# Designing a minibinder against UPF0235 protein EPN30_09810

The target is UPF0235 protein EPN30_09810 from Actinomycetota.

Target sequence: MLIDIRVLPRSSRNEVLIRNGKLTIAVTSPPEAGKATAAAIEAIAKWLHIGSSRLALVSGKSSRNKRISIPDDLEVRFHQQLLELRDRLGK

Starting binder sequence: HNKISEKELAGAKKALLAILKMFKRIARKLGRKYPKYKGVVKFLEARARALERAVKKATPSNIKRIQRSVMRLLYVLYAVEDEAEEEARAAQ

Backbone model:
């Protein structure tokens, strides 16, 4: 399944959050040479408790707005985690 | 091979119940923020409570169907949120 994310490079810490209604991946890595993208994929993998090799960048190679492929059998886990973020942040 | 383990079934039930709990909280907040949507929210909450009962009684043979129903209801909530927010923005 495909998910849409926004990547924030050069952040003070690695974090998965909701910002402006969007699933946002803050990473300490700079944006250059795919470093922020790689760090964002690792952060999503940790957040979903899966190996990063099961994730793929589908679009947005040079954009902060990216589309990621995740395994279809994670639909429930993804939405549970997403709703927990929204609930924790009062959304 | 087409049967899930008791552990897998218990994990799926726990996850779906958590989704439905958060679903109801989001729906109630939506009805408070947009009073004209309280009727829709009440309907969505009733559907969520019915699905909670189905999840609690879930078996290996029906858990996938129940999961699909929960996910469809969640997608309806997302659509109602989007409509309510768009309508409110257009009225400003």
């Amino acid at each position: 399944m495909l998910i849409d994310i926004r990547v924030l490079p050069r952040s003070s810490r690695n974090e998965v959050l909701i910002r402006n209604g969007k699933l946002t991946i803050a990473v300490t890595s700079p944006p250059e040479a795919g470093k922020a993208t790689a760090a964002a994929i690792e952060a999503i993998a940790k957040w979903l408790h899966i190996g990063s090799s099961r994730l793929a960048l589908v679009s947005g190679k040079s954009s902060r707005n990216k589309r990621i492929s995740i395994p279809d059998d994670l639909e429930v886990r993804f939405h549970q985690q997403l709703l927990e973020l929204r609930d924790r942040l009062g959304k | 091979h087409n049967k899930i383990s008791e552990k897998e079934l218990a994990g799926a039930k726990k996850a779906l119940l958590a989704i439905l709990k958060m679903f109801k909280r989001i729906a109630r907040k939506l009805g408070r923020k947009y009073p004209k949507y309280k009727g829709v929210v009440k309907f969505l909450e009733a559907r969520a409570r019915a699905l909670e009962r189905a999840v609690k009684k879930a078996t290996p043979s029906n858990i996938k169907r129940i999961q699909r129903s929960v996910m469809r209801l969640l997608y309806v909530l997302y659509a109602v949120e989007d409509e309510a927010e768009e309508e409110a923005r257009a009225a400003q």

All structures and binding effects here are model predictions, and experiments might show otherwise.

## Contacts along target V76 to D87

The first mutant combines I19->V and M22->T in binder helix 1. I19 rests against target V76, Q80 and L83, and M22 against Q80, L83, E84 and D87. The interaction is predicted to benefit, and this mutant becomes the incumbent. V19 keeps Q80 and L83, and T22 only L83. Binder I26 now reaches target L83 and D87, and binder K29 forms a salt bridge with D87, although binder Y75 loses its hydrogen bond to target E75. The smaller pair may let the helix settle closer, but neither mutation can be credited alone.

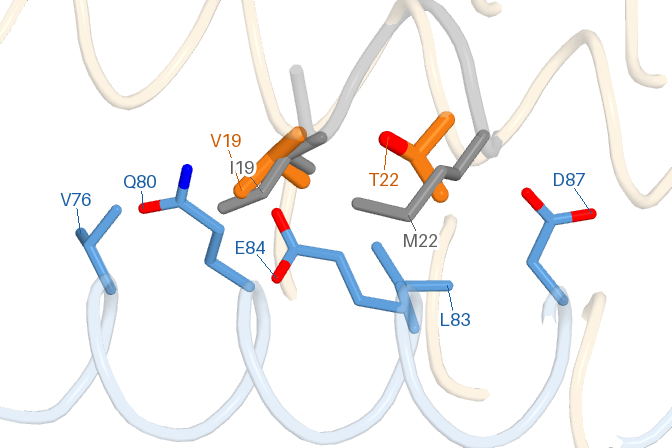
I19->V and M22->T beside target V76, Q80, L83, E84 and D87, with old side chains gray, new ones orange and target residues blue. Each close-up shows one of several predicted models, with close polar atoms joined by dashes; the text follows the consensus of the predictions, so the two can differ.

Q67->N shortens a helix 3 residue that hydrogen bonds to target E75 and lies against V76. The modelled interface is likely equal to the incumbent's, and the mutation is not kept. N67 retains the hydrogen bond but leaves V76, suggesting that this packing contributes little.

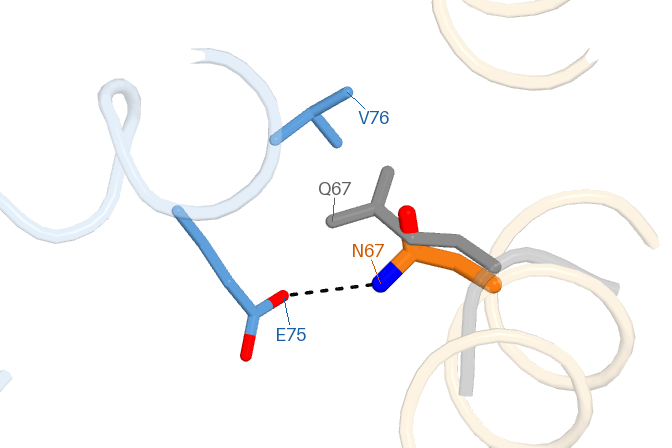
Q67->N with target E75 and V76.

R25->Q and D82->A replace binder residues that form salt bridges with target D87 and R86, respectively. The prediction is a large loss in affinity. Q25 only grazes D87, and A82 has no stable contact. Losing these complementary charges is the probable cause, though the share of each is unknown.

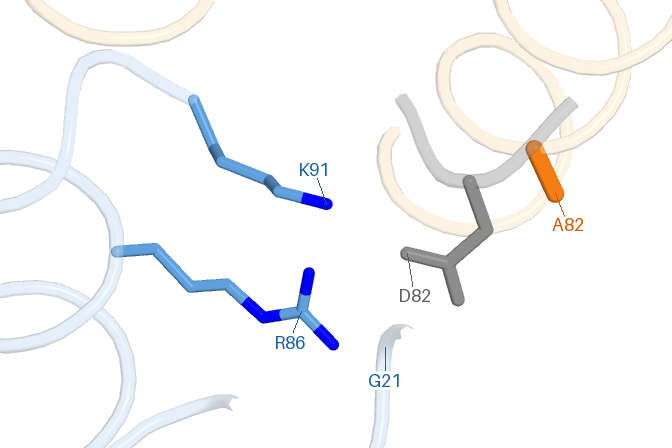
D82->A with target G21, R86 and K91.

## Helix 3 and target H79

Y78->V comes with E85->Q. Binder Y78 hydrogen bonds to target H79 and packs against H79, L82, L83 and R86, while binder E85 has no lasting contact. Predicted association is disfavored relative to the incumbent. V78 touches only R86, Q85 stays uninvolved, and binder Y75 loses its hydrogen bond to H79. Valine probably cannot cover the surface that the aromatic ring spans.

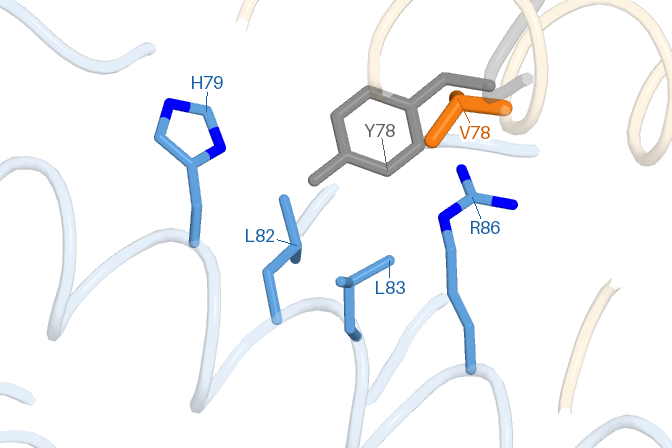
Y78->V with target H79, L82, L83 and R86.

The next mutant pairs A15->T with M71->Y. Binder A15 skims target V76, and M71 lies across E75, V76 and H79. The computed interaction suffers greatly. T15 packs against V76 and Q80, and Y71 keeps the methionine's partners, but binder L16 leaves V76 and binder Q67 loses its bond to E75. Either larger side chain could be crowding its neighbors.

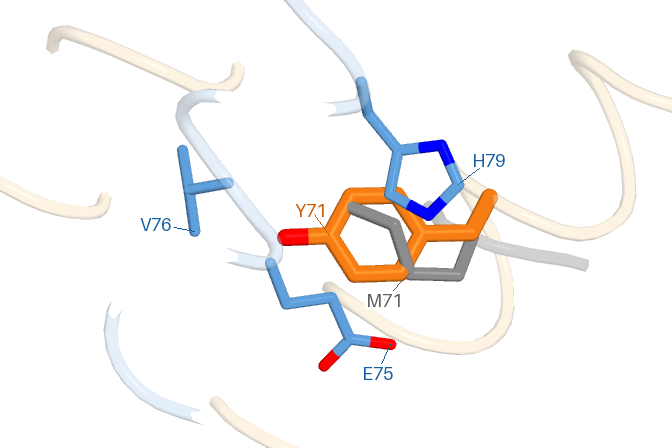
M71->Y with target E75, V76 and H79.

L74->I and D82->E are both conservative mutations. Binder L74 contacts target H79 and L83, and D82 pairs with target R86. The predicted interface is likely worse than the incumbent's. I74 keeps only L83, and E82 fails to hold the salt bridge despite its charge. Branching and length appear to matter here, although the two effects cannot be separated.

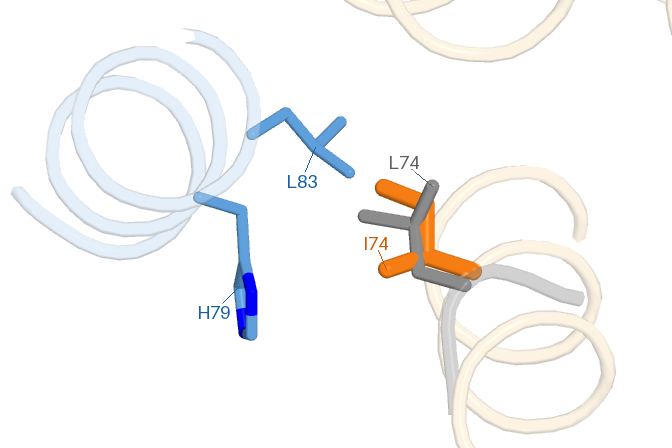
L74->I with target H79 and L83.

## Helix 1 and its neighbors from target V76 to D87

A18->R places a long, positive side chain where the binder only brushes target Q80. The models suggest no real difference in affinity, so the incumbent stands. R18 packs against Q80 and forms a salt bridge with target E84, and binder T22 gains a hydrogen bond to Q80. The cost of ordering and desolvating an arginine may cancel these gains.

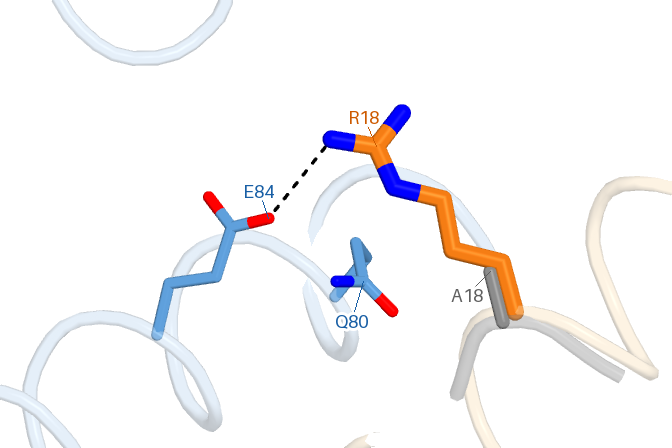
A18->R with target Q80 and E84.

I26->V trims a binder residue that touches target L83, R86 and D87. Predicted association is favored over the incumbent, and this mutant takes its place. V26 keeps R86 and D87, both it and binder V19 lose L83, and binder T22 hydrogen bonds to target Q80. That bond also appeared with A18->R, so the contacts do not fully explain the gain; valine may simply fit more comfortably.

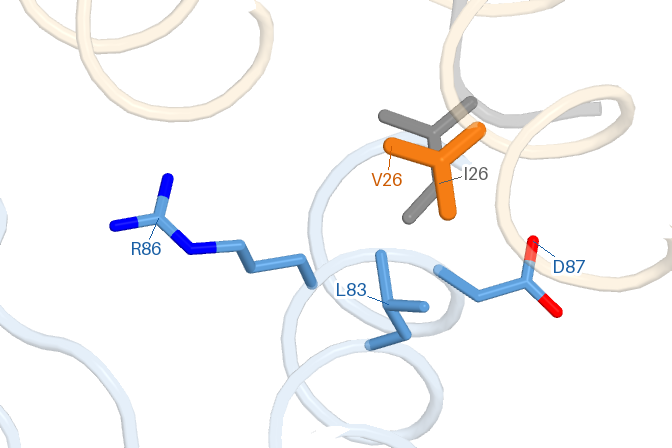
I26->V with target L83, R86 and D87.

Across the interface in helix 3, Y75->T is joined by L77->M. Binder Y75 both stacks against and hydrogen bonds to target H79, whereas L77 hardly reaches target L83. The interaction is expected to suffer. T75 has no persistent contact, M77 remains marginal, and binder Y78 stops packing against H79. The two tyrosines may support each other around this histidine.

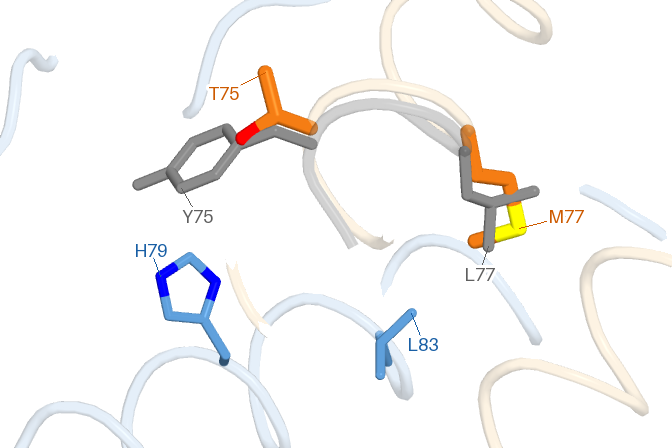
Y75->T and L77->M with target H79 and L83.

A15->V enlarges the binder alanine that skims target V76. The modelled interface is likely far worse than the incumbent's. V15 packs against V76, but binder L16 loses that contact, and the hydrogen bonds to target Q80 from binder T22 and the V19 backbone disappear. Threonine at 15 also accompanied the loss of the L16 contact, so a side chain branched near the backbone may wedge the helices apart.

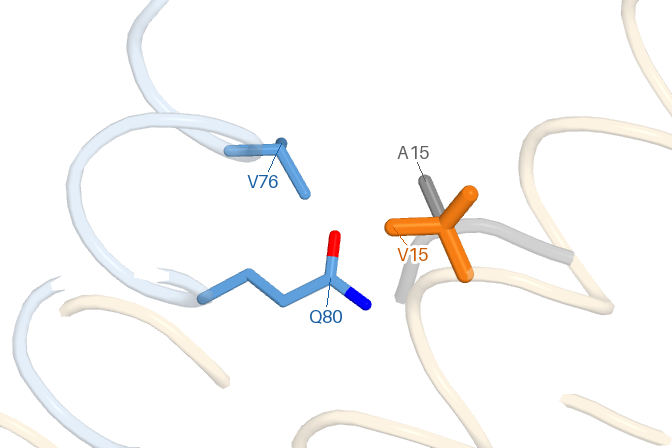
A15->V with target V76 and Q80.

A18->G removes the binder methyl group that brushes target Q80. The prediction is essentially unchanged affinity, and the mutation is not adopted. G18 is just as peripheral as alanine. With arginine also neutral, this position seems to contribute little.

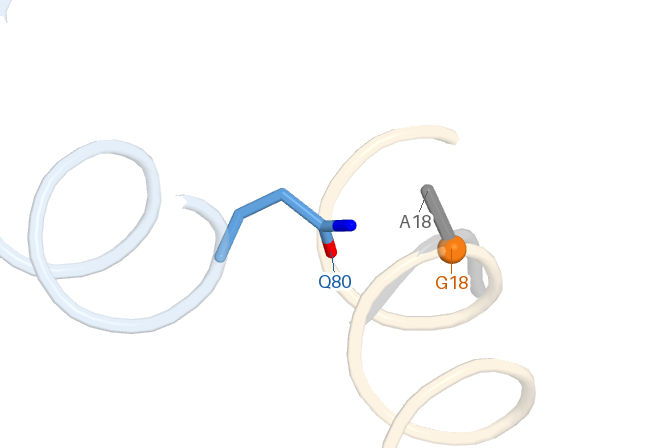
A18->G with target Q80.

## Binder positions 67 and 78 and their surroundings

Y78->K replaces the binder ring that bonds to target H79 and covers L82, L83 and R86. Predicted association is strongly disfavored relative to the incumbent. K78 barely reaches target G21 and R86, binder Y75 loses H79, and the salt bridge from binder D82 to R86 breaks. Lysine lacks the ring's broad face, and its charge may also repel R86.

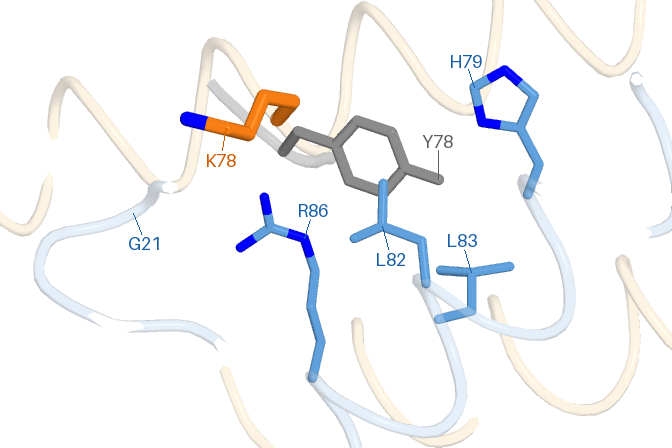
Y78->K with target G21, H79, L82, L83 and R86.

A15->L is combined with Q67->K. Binder A15 lightly touches target V76, while Q67 rests on V76 and hydrogen bonds to E75. The computed interaction suffers. Both new residues pack against V76, and K67 forms a salt bridge with E75, so the contacts offer no explanation. Bulk at 15 is a plausible cause, given the threonine and valine mutants, but lysine is not tested alone.

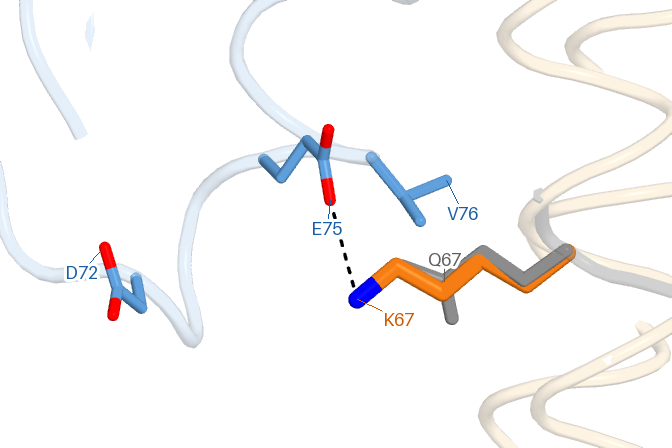
Q67->K with target D72, E75 and V76.

Y78->Q puts a neutral amide in place of the binder tyrosine spanning target H79, L82, L83 and R86. The predicted interface is likely much worse than the incumbent's. Q78 hydrogen bonds to R86, but binder Y75 again loses H79 and binder D82 its salt bridge. Since this happens without a positive charge, the missing ring is the likelier common cause.

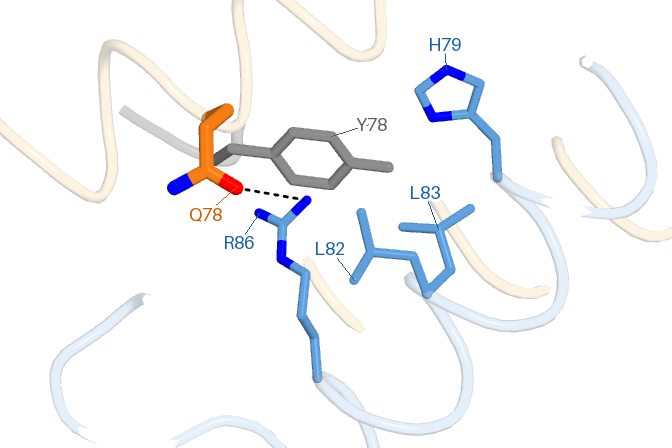
Y78->Q with target H79, L82, L83 and R86.

Q67->M and D82->K alter opposite ends of the helix 3 contact surface, where Q67 meets target E75 and V76, and D82 pairs with target R86. The models point to a large loss in affinity. M67 only grazes V76, K82 finds no steady partner, and both binder tyrosines lose contacts with target H79. Methionine cannot replace the amide's hydrogen bond, and lysine probably repels R86; either could contribute.

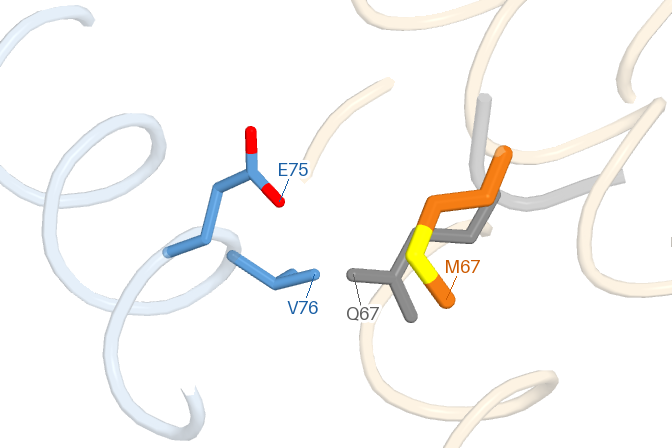
Q67->M with target E75 and V76.

Y78->I and D82->P replace the binder's ring over target H79, L82, L83 and R86 and its salt bridge to R86. Predicted association is heavily disfavored relative to the incumbent. I78 scarcely touches R86, P82 makes no stable contact, and binder Y75 loses its bond to H79. As with valine, a branched hydrophobic residue seems a poor substitute for tyrosine, and proline may also distort the helix.

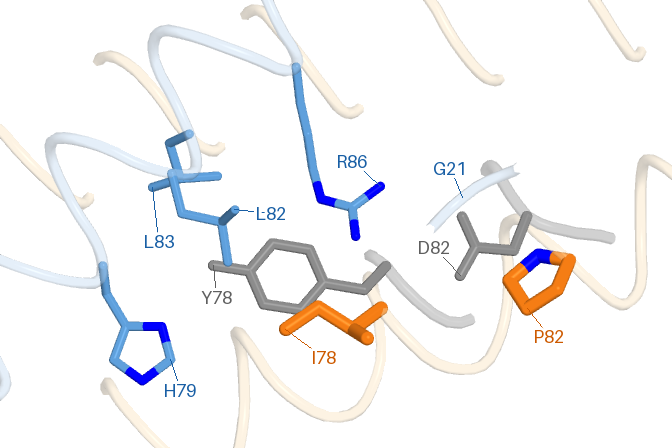
Y78->I and D82->P with target G21, H79, L82, L83 and R86.

## Around target Q80 and R86

V19->H and T22->Q introduce larger polar residues into helix 1. Binder V19 packs against target Q80 and bonds to it through the backbone, while T22 hydrogen bonds to Q80 and touches L83. The interaction is predicted to suffer severely. No reliable bound arrangement emerges, so new contacts cannot be assigned. This closely packed patch may be unable to accommodate one or both residues.

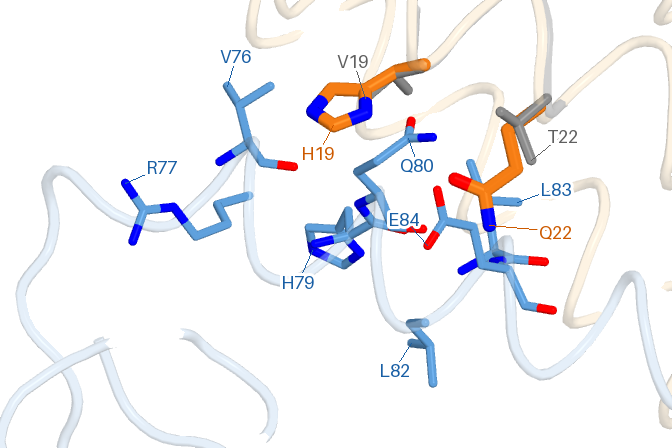
V19->H and T22->Q, laid onto the incumbent's pose, with target V76, R77, H79, Q80, L82, L83 and E84.

E81->I and E83->Q remove negative charges from helix 3. Binder E81 forms a salt bridge with target R86, and binder E83 has no regular partner. The modelled interface is likely better than the incumbent's, and both mutations are kept. I81 packs against R86, while Q83 remains out of contact. With binder D82 already pairing with R86, a nonpolar surface along the arginine may serve better than a second acid, though an indirect effect of Q83 is possible.

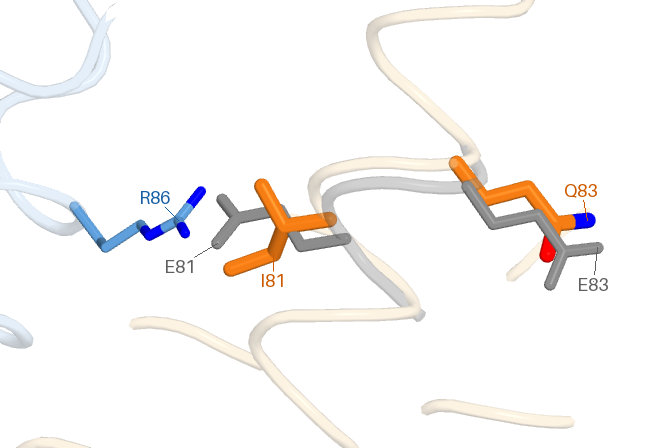
E81->I and E83->Q with target R86.

## What the target wants from a binder

The best design carries I19->V, M22->T, I26->V, E81->I and E83->Q. Its interface is confidently modelled and predicted to be far better than the starting one.

Final binder sequence: HNKISEKELAGAKKALLAVLKTFKRVARKLGRKYPKYKGVVKFLEARARALERAVKKATPSNIKRIQRSVMRLLYVLYAVIDQAEEEARAAQ

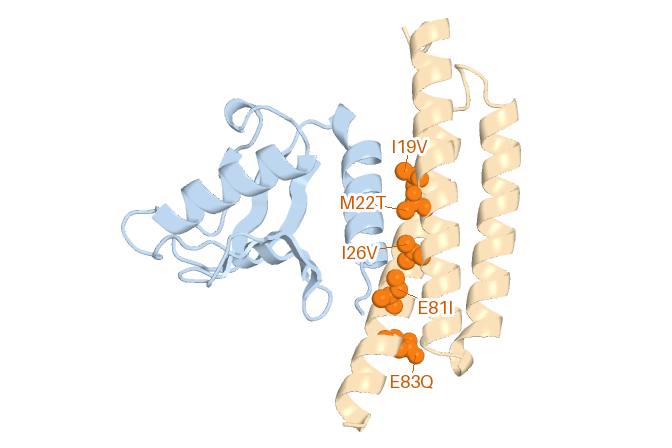
The final complex, with the target pale blue, the binder pale orange and side chains that differ from the start as orange spheres.

The predictions favor two binder helices lying along the target helix from E75 to D87. On helix 1, they favor compact residues: alanine at 15, leaving L16 against target V76; V19 and T22 at target Q80; and valine at 26, near target L83, R86 and D87. Binder R25 and K29 supply positive charge for target D87, while position 18 is tolerant.

On helix 3, the predictions favor tyrosines at 75 and especially 78 around target H79, with M71 and L74 packing alongside. An amide at 67 suits target E75. Target R86 appears best served by aspartate at binder position 82 and nonpolar packing from 81, although both inferences rest on paired mutations.

The changes to avoid, by these predictions, are added bulk at 15, larger polar residues at 19 and 22 together, loss of the ring at 78, and combinations that break the D82 salt bridge. A new salt bridge is not in itself a reason to expect tighter binding.